# Editing an antibody Fv against a DUF3630 protein

The target is a DUF3630 domain-containing protein from Pseudoalteromonas: MTTKKLFSDHILITPVELPDDEEFELWATIYLHNDAISSLEFEQGADRHLMRFKFKNTPFNLNFEHYSQSIWINCDSQQDLNLLPELYSSL

The starting binder, with VH and VL each numbered sequentially: VH: QVQLVQSGAEVKKPGASVKVSCKASGYTFTNYYIHWVRQAPGQGLEWMGYIKPKSGDASYHQNFKDRVTMTRDTSISTAYMELSRLRSDDTAVYYCARFNISDPDDPDSVIWGQGTTVTVSS VL: DIVMSQSPSSLSASVGDRVTITCKSSQSLDDEKFGIIGLAWYQQKPGKSPKLLIYWASYLASGVPDRFSGSGSGTDFTLTISSLQPEDFATYYCQQTMEGITFGQGTKLEIK

Backbone model:
């Protein structure tokens, strides 16, 4: 079971089976398969990847960092941080 | 308990090769990359590269790419680093490490092996 | 490679002192797209492997006492020990993960 931890500015995600960089897009698509989540858009980088999505019409990012294999959710705007606890509960 | 246990010290002559092993326990070996880092006597830490245990794919730092080979055996949860054409300045402690950042309250997020001393002398 | 430079190379301090160690990178470690700073701090005691203290410049790793803190952004970073303890005798390394992995050369902390 994937675990999650809420911080003031991000949600840290710990998968049961941790994806590598090539597996992240598919894993993220499955993880974010949720009635409250829409508008998935994958962006590939060299050492980092992200899946953009919307929750309550608000943009969020599900991120992957290659070297530490870290996975976390953040948002681009501080005013959207008030939705993080609600997003956390929906996952 | 999550552990990385490395093979014992090695003494080698210039021109030889060394193969250091790193046995993982306490977690699913194929889920986490294994990084290799060395430290020459009295010196800092030098990253050499990593291996993805699931696929066997490796990525090497430019300084080592012509001399290093990283492999693994998933049946015994063991990663290997082989450095060829050894020189005296390859004398160092060689570490394997798992650099995963997961739950910050989990002490097993970043784990290093105990290190393997490789001495290259004539 | 991104070059990491630490200062000072060594220092001595007394129990209870506030200690700061700095790290400078040749390139910004701010990843604005991903909202992280690709900078970590490690402690290494003699004869031991390194131990993670701080990740993403300012986040305290598991089991690390709260007298340790990290700050900074861009190219300038600081590790602070607010009240030095005898067990803090060690060498401290910064590490960047923006482009590959590079460590600073280390700062040796000796306790008087």
């Amino acid at each position: 079971m994937t675990t999650k931890k809420l911080f003031s500015d991000h949600i840290l995600i710990t998968p049961v089976e941790l994806p590598d960089d090539e597996e992240f897009e598919l894993w993220a698509t499955i993880y974010l398969h949720n009635d409250a989540i829409s508008s998935l858009e994958f962006e590939q980088g060299a050492d980092r990847h992200l899946m953009r999505f919307k929750f309550k019409n608000t943009p969020f990012n599900l991120n992957f960092e290659h070297y530490s294999q870290s996975i976390w959710i953040n948002c681009d705007s501080q005013q959207d941080l008030n939705l993080l606890p609600e997003l956390y509960s929906s996952l | 308990q999550v552990q990385l246990v490395q093979s014992g010290a090695e003494v080698k002559k210039p021109g030889a090769s060394v193969k250091v092993s790193c046995k993982a326990s306490g977690y699913t070996f194929t889920n986490y990359y294994i990084h290799w880092v060395r430290q020459a006597p009295g010196q800092g830490l030098e990253w050499m590269g990593y291996i993805k245990p699931k696929s066997g794919d490796a990525s090497y730092h430019q300084n080592f790419k012509d001399r290093v080979t990283m492999t693994r055996d998933t049946s015994i949860s063991t990663a290997y680093m082989e450095l060829s054409r050894l020189r005296s300045d390859d004398t160092a402690v060689y570490y394997c490490a798992r650099f995963n950042i997961s739950d910050p309250d989990d002490p097993d997020s970043v784990i290093w092996g105990q290190g393997t001393t490789v001495t290259v002398s004539s | 490679d991104i070059v990491m430079s630490q200062s000072p190379s060594s220092l001595s301090a007394s129990v209870g002192d506030r200690v700061t160690i700095t790290c400078k990178s040749s390139q910004s470690l701010d990843d604005e797209k991903f909202g992280i700073i690709g900078l970590a701090w490690y402690q290494q005691k003699p004869g031991k492997s390194p131990k993670l203290l701080i990740y993403w410049a300012s986040y305290l790793a598991s089991g690390v006492p709260d007298r340790f803190s990290g700050s900074g952004s861009g190219t300038d970073f600081t590790l602070t020990i607010s009240s030095l303890q005898p067990e803090d005798f060690a060498t401290y390394y910064c590490q960047q993960t923006m482009e590959g992995i590079t460590f600073g050369q280390g700062t040796k902390l000796e306790i008087k």

All structures and binding effects here come from computation, not measurement.

## Trial 1: VH Tyr33Ser and Tyr50His

Q: VH Tyr33 rests against target Asp20, His66 and Gln69 and hydrogen-bonds to Asp21 and Gln69. VH Tyr50 touches and hydrogen-bonds to target His66. With serine and histidine in their places, does the binder become less sticky?

A: Yes, it is predicted to be less sticky, so the starting design remains the baseline. No reliable pose emerges. Losing aromatic contact around target His66 may be responsible, but neither edit can be singled out.

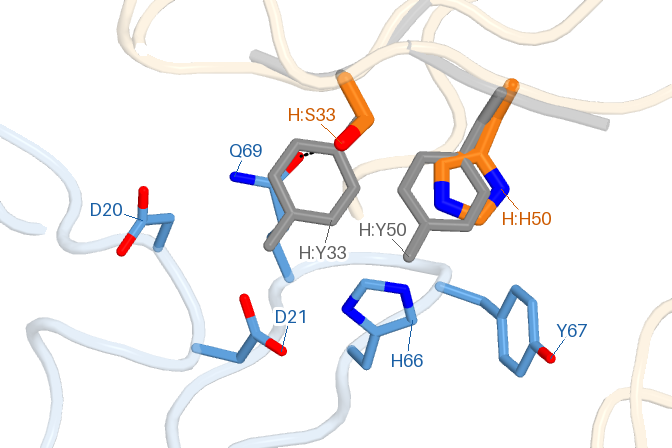
VH Tyr33Ser and Tyr50His near target Asp21, His66 and Gln69, with old side chains gray, new ones orange and target residues blue. In every panel, a dashed line is a polar contact in that particular model; the description keeps to bonds found in a majority of the models.

## Trial 2: VH Tyr33Arg

Q: What is the verdict on VH Tyr33Arg, which replaces the ring lying against target Asp20, His66 and Gln69?

A: Unfavorable: predicted binding is weaker, and the baseline stays. Arginine forms a salt bridge with target Asp21 but no longer leans on Asp20, and VH Tyr50 loses hold of target His66. A charge pair apparently cannot replace the ring's fit.

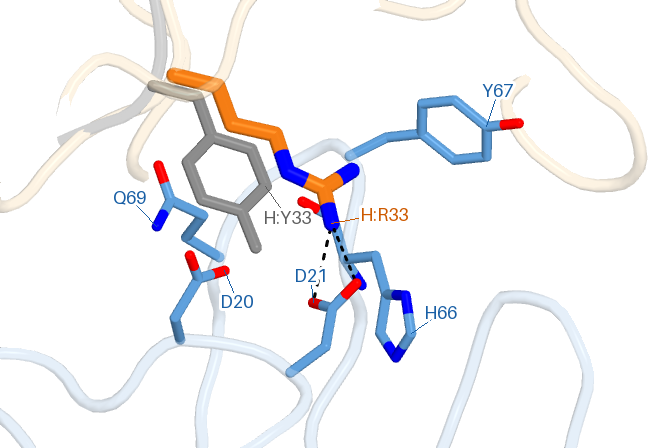
VH Tyr33Arg beside target Asp20, Asp21, His66 and Gln69.

## Trial 3: VH Asn31Ser and Asn100Gly, VL Phe34Tyr

Q: VH Asn31 hydrogen-bonds to target Val16 and Gln69, and VH Asn100 to the target backbone at Ser68 and Gln69. VL Phe34 nestles among target Arg48, His49, Leu50, Asn63 and Trp72. These three edits would impair recognition. True?

A: Not true; predicted recognition improves, and all three enter the baseline. VL Tyr34 adds a hydrogen bond to the target's Arg48 backbone. VH Ser31 keeps only the backbone bond to target Gln69, and VH Gly100 makes little contact. The new bond or a freer VH loop may help, but the credit cannot be divided.

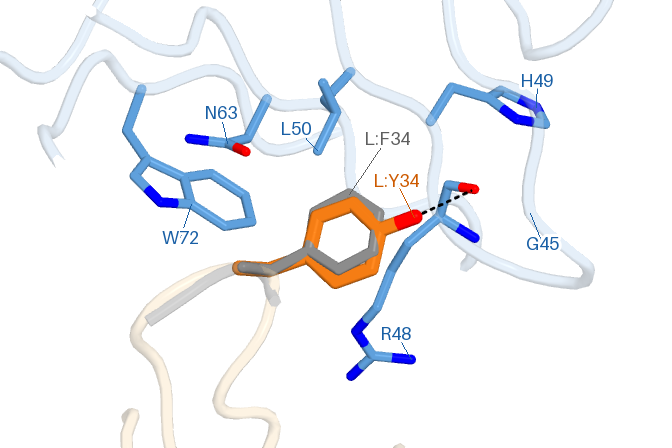
VL Phe34Tyr among target Arg48, His49, Leu50, Asn63 and Trp72.

## Trial 4: VL Gly38Leu

Q: VL Gly38, in CDR-L1, only grazes target Arg48. Does leucine here make a weaker binder?

A: No, a stronger one is predicted, and the edit joins the baseline. Leucine lies against target Arg48 and Glu65. An uncharged side chain probably suits this spot between opposite charges, either by filling space or by steadying the loop.

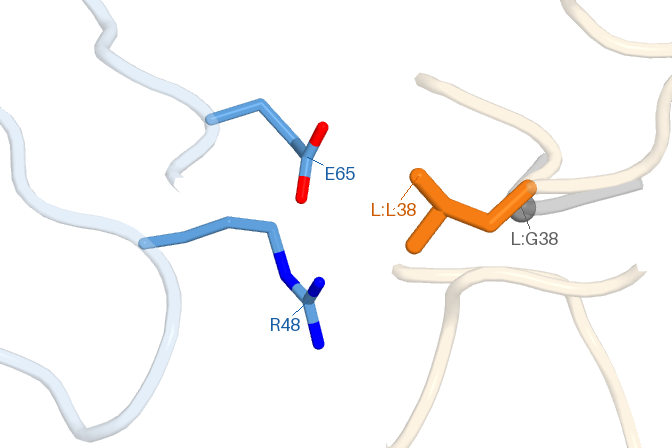
VL Gly38Leu beside target Arg48 and Glu65.

## Trial 5: VH Pro104Asp, VL Tyr34Phe

Q: VH Pro104, in CDR-H3, touches target Leu12, and VL Tyr34 hydrogen-bonds to the target's Arg48 backbone. With aspartate and phenylalanine there, is the binder less sticky?

A: No, it is predicted to be about equally sticky, and the baseline stays. VH Asp104 forms a salt bridge with target Lys5, while VL Phe34 loses that hydrogen bond but rests against target Trp72. The effects may cancel, or both may be small.

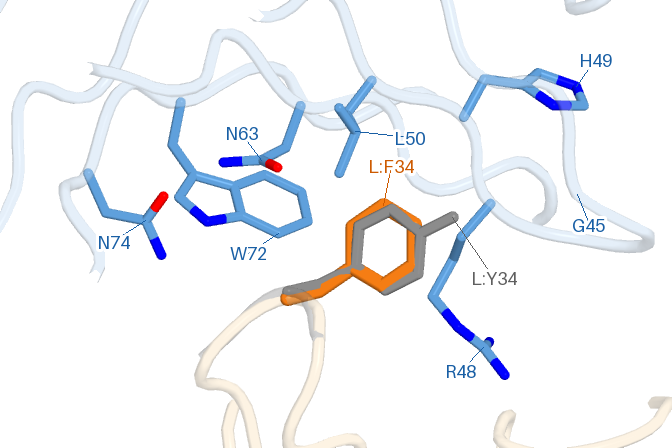
VL Tyr34Phe among target Arg48, Leu50, Trp72 and Asn74.

## Trial 6: VH Lys52Tyr, VL Leu38Glu

Q: VH Lys52 touches target Asp20 and forms a salt bridge with Asp21. VL Leu38 contacts target Arg48 and Glu65. What is the verdict on tyrosine and glutamate in their places?

A: Unfavorable: predicted binding is far weaker, and neither edit is kept. VH Tyr52 still touches target Asp20, but the salt bridge is gone. VL Glu38 pairs with target Arg48 yet sits near the negative Glu65. Lost attraction and new repulsion may both contribute.

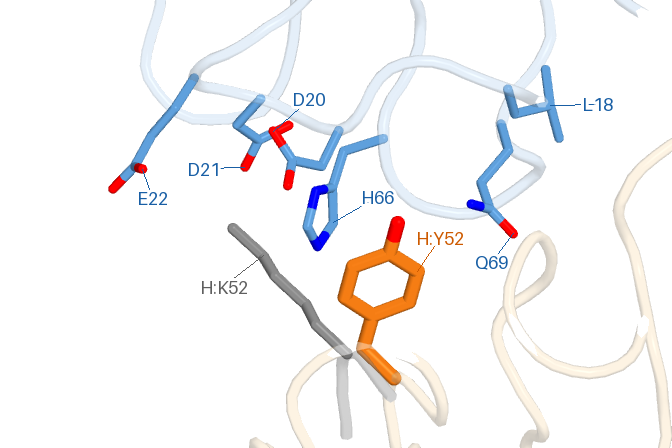
VH Lys52Tyr near target Asp20, Asp21 and Glu22.

## Trial 7: VL Leu38Asp

Q: VL Leu38Asp alone, replacing the leucine against target Arg48 and Glu65, would impair recognition. True?

A: True, predicted recognition is impaired, and leucine stays. Aspartate gains a salt bridge with target Arg48 but gives up leucine's packing. Stripping water from an acid in the neighborhood of target Glu65 may cost more than the bridge returns.

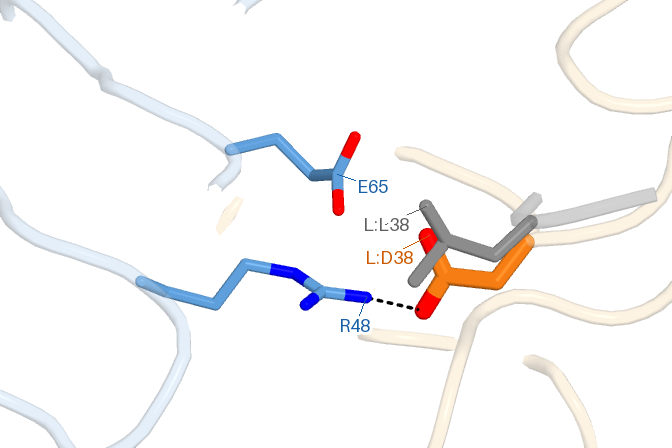
VL Leu38Asp beside target Arg48 and Glu65.

## Trial 8: VH Lys52His, VL Met98Asp

Q: VH Lys52 pairs with target Asp21, and the backbone of VL Met98, in CDR-L3, hydrogen-bonds to target Arg48. Do histidine and aspartate make a weaker binder?

A: Yes, a far weaker one is predicted, so the baseline stands. VL Asp98 forms a salt bridge with target Arg48, but VH His52 loses target Asp21 and scarcely reaches Asp20. VH Tyr33 also loses contacts with those two acids. As in trial 6, removing the lysine is a likely cause, though neither trial isolates it.

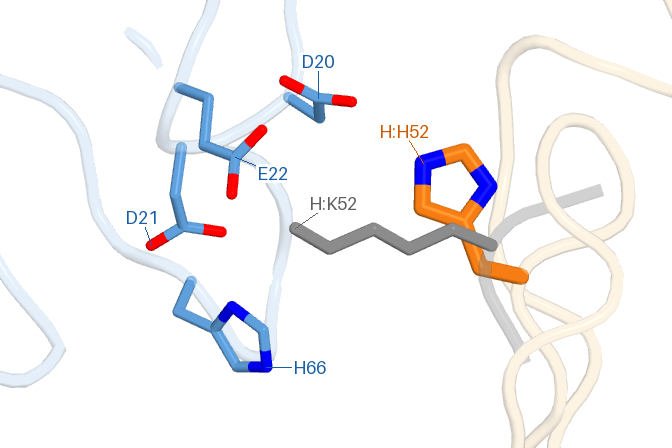
VH Lys52His near target Asp20, Asp21, Glu22 and His66.

## Trial 9: VH Tyr33Arg, VL Lys33Glu

Q: VH Tyr33 lies against target Asp20, His66 and Gln69. VL Lys33 pairs with target Glu43 and touches Leu50. With arginine and glutamate there, is the binder less sticky?

A: Yes, predicted stickiness falls sharply, and both edits are dropped. The pose is too uncertain to show contacts. VH Tyr33Arg is already unfavorable in trial 2, and reversing the charge facing target Glu43 plausibly adds repulsion.

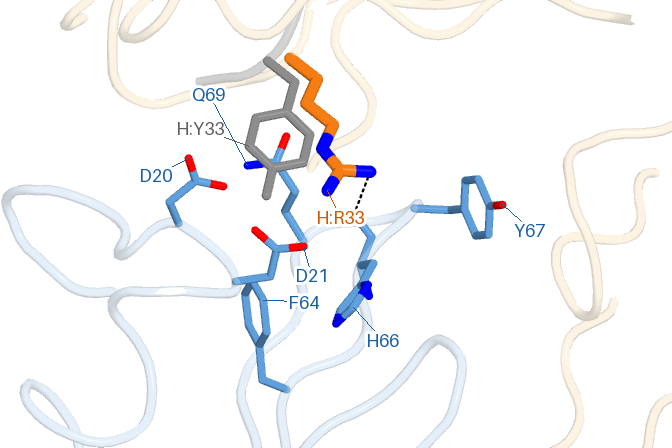
VH Tyr33Arg near target Asp20, Asp21, His66 and Gln69.

## Trial 10: VL Leu38Thr

Q: What is the verdict on VL Leu38Thr, which shortens the side chain touching target Arg48 and Glu65?

A: Indifferent: predicted binding hardly changes, and the baseline keeps leucine. Threonine only brushes target Arg48, so leucine's contacts cannot fully explain trial 4. Having an uncharged side chain may matter more than its reach.

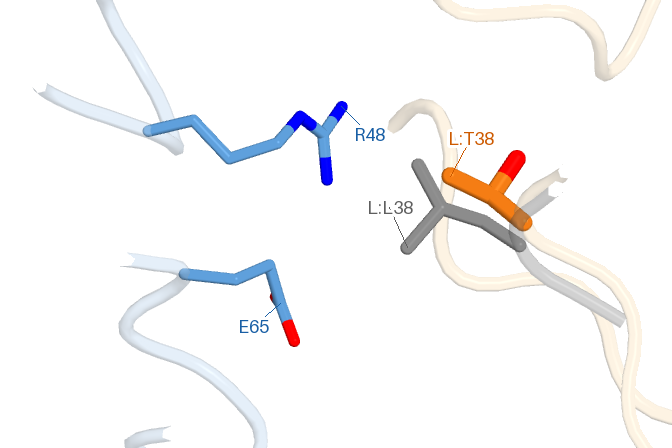
VL Leu38Thr beside target Arg48 and Glu65.

## Trial 11: VH Tyr50Phe, VL Asp31Thr and Tyr34Asp

Q: VH Tyr50 hydrogen-bonds to target His66, VL Asp31 pairs with target Arg48, and VL Tyr34 covers target Arg48, His49, Leu50 and Asn63. These edits would impair recognition. True?

A: True, predicted recognition suffers, and none is kept. VH Phe50 touches target His66 and Tyr67 without the hydrogen bond. The salt bridge to target Arg48 passes from VL position 31 to VL Asp34, which misses target His49 and Leu50. Losing the VL ring may matter, but any of the edits could contribute.

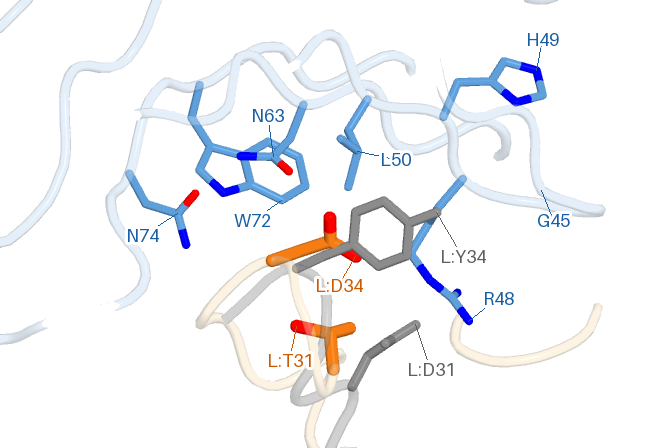
VL Tyr34Asp and Asp31Thr near target Arg48, His49, Leu50 and Trp72.

## Trial 12: VH Ser31Tyr

Q: VH Ser31, in CDR-H1, hydrogen-bonds to target Gln69 through its backbone. Does tyrosine here make a weaker binder?

A: No, predicted binding is essentially unchanged, and serine stays. Tyrosine keeps the bond and adds contact with target Val16 and Glu17. That extra surface seems to contribute little.

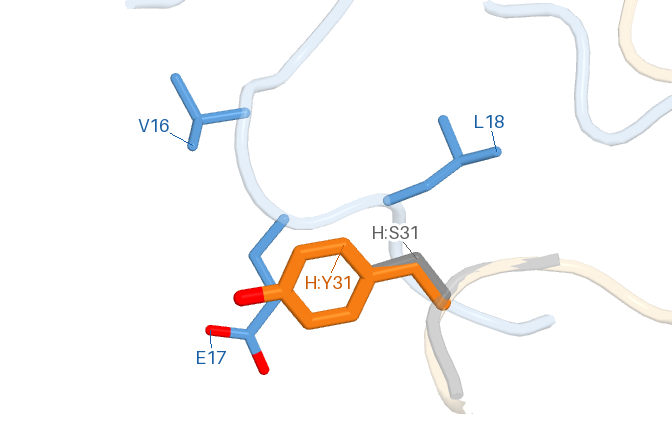
VH Ser31Tyr beside target Val16, Glu17 and Leu18.

## Trial 13: VL Gly35Ala

Q: VL Gly35 lightly brushes target Asn74. With alanine there, is the binder less sticky?

A: No, predicted stickiness is about equal, and the baseline stays. Alanine also just skims target Asn74, so its methyl group appears to fit without adding anything useful.

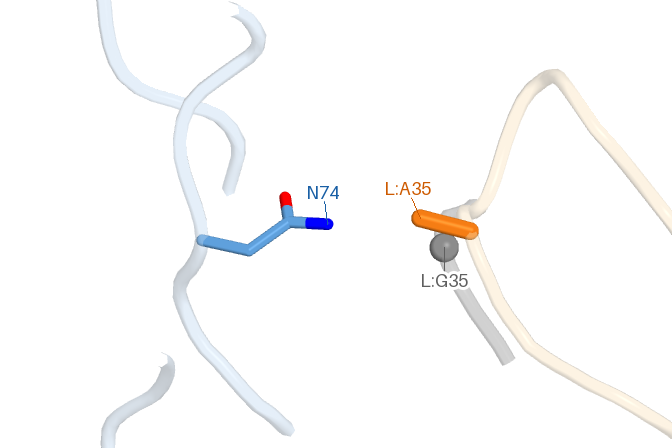
VL Gly35Ala beside target Asn74.

## Trial 14: VH Pro104Asp, VL Asp31Glu

Q: VH Pro104 rests on target Leu12, while VL Asp31 touches target Arg48 and forms a salt bridge with it. What is the verdict on aspartate and glutamate in their places?

A: Favorable: predicted binding is stronger, and both edits enter the baseline. VL Glu31 keeps the salt bridge, and VH Asp104 has no lasting target contact. Nearby, VH Ile101 gains contact with target Ser70, and VH Asp103 shifts its packing from target Thr14 to Lys5. The longer acid may reach target Arg48 more comfortably, or CDR-H3 may settle better; the contacts do not decide it.

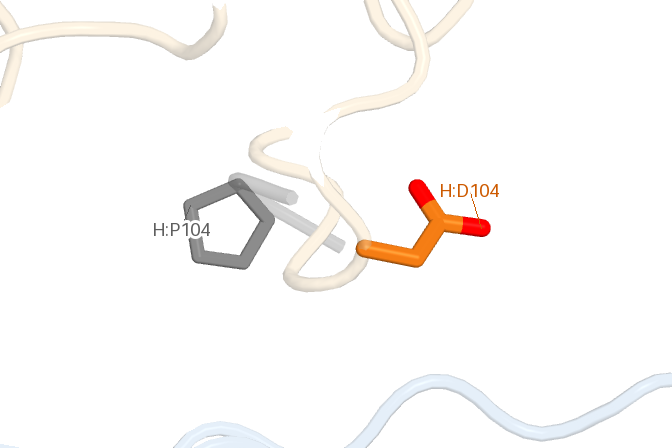
VH Pro104Asp, with the old binder laid onto the new pose and no target residue close enough to draw.

## Trial 15: VH Asp57Lys

Q: VH Asp57, in CDR-H2, has no stable target contact in the baseline. Changing it to lysine would impair recognition. True?

A: Not true; predicted recognition holds steady, and the baseline stays. Lysine forms a salt bridge with target Glu22, perhaps too exposed to water to add much.

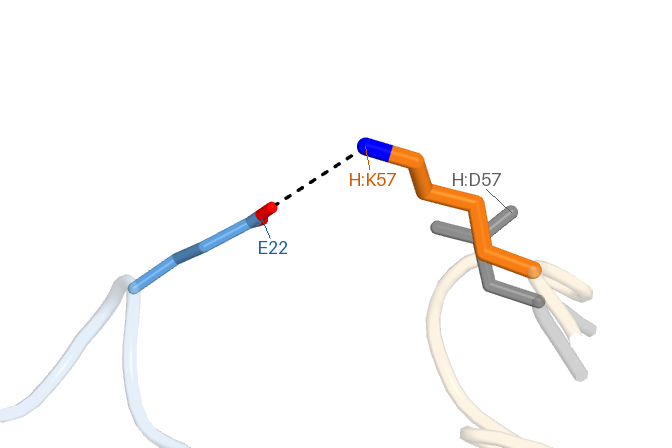
VH Asp57Lys beside target Glu22.

## The final design

The best design comes from trial 14 and is predicted to bind far better than the start, with a confidently modelled interface. It carries VH Asn31Ser, Asn100Gly and Pro104Asp, plus VL Asp31Glu, Phe34Tyr and Gly38Leu.

Its sequence: VH: QVQLVQSGAEVKKPGASVKVSCKASGYTFTSYYIHWVRQAPGQGLEWMGYIKPKSGDASYHQNFKDRVTMTRDTSISTAYMELSRLRSDDTAVYYCARFGISDDDDPDSVIWGQGTTVTVSS VL: DIVMSQSPSSLSASVGDRVTITCKSSQSLDEEKYGIILLAWYQQKPGKSPKLLIYWASYLASGVPDRFSGSGSGTDFTLTISSLQPEDFATYYCQQTMEGITFGQGTKLEIK

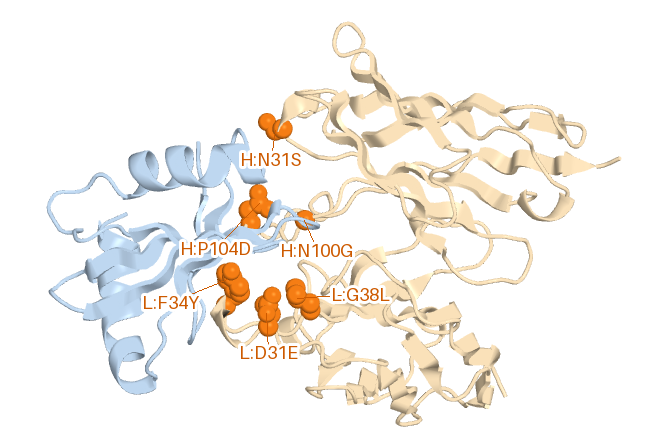
The final complex, with the target pale blue, the binder pale orange and side chains that differ from the start as orange spheres.

## What this target wants

On VH, the predictions favor tyrosines at 33 and 50 around target His66, and Lys52 facing target Asp21. On VL, they favor an aromatic ring at 34 against target Arg48, His49 and Leu50, an acid at 31 paired with target Arg48, and Lys33 facing target Glu43. Several of these preferences rest on combined edits. Single edits support VH Tyr33 over arginine, and an uncharged side chain, leucine or threonine, at VL 38.

The predictions disfavor trading those rings for small or charged residues, removing those lysines, and putting an acid at VL 38 near target Glu65. VH 31, VH 57 and VL 35 tolerate the single edits tried. A new salt bridge is not enough by itself: every single edit that introduces one leaves predicted binding similar or weaker.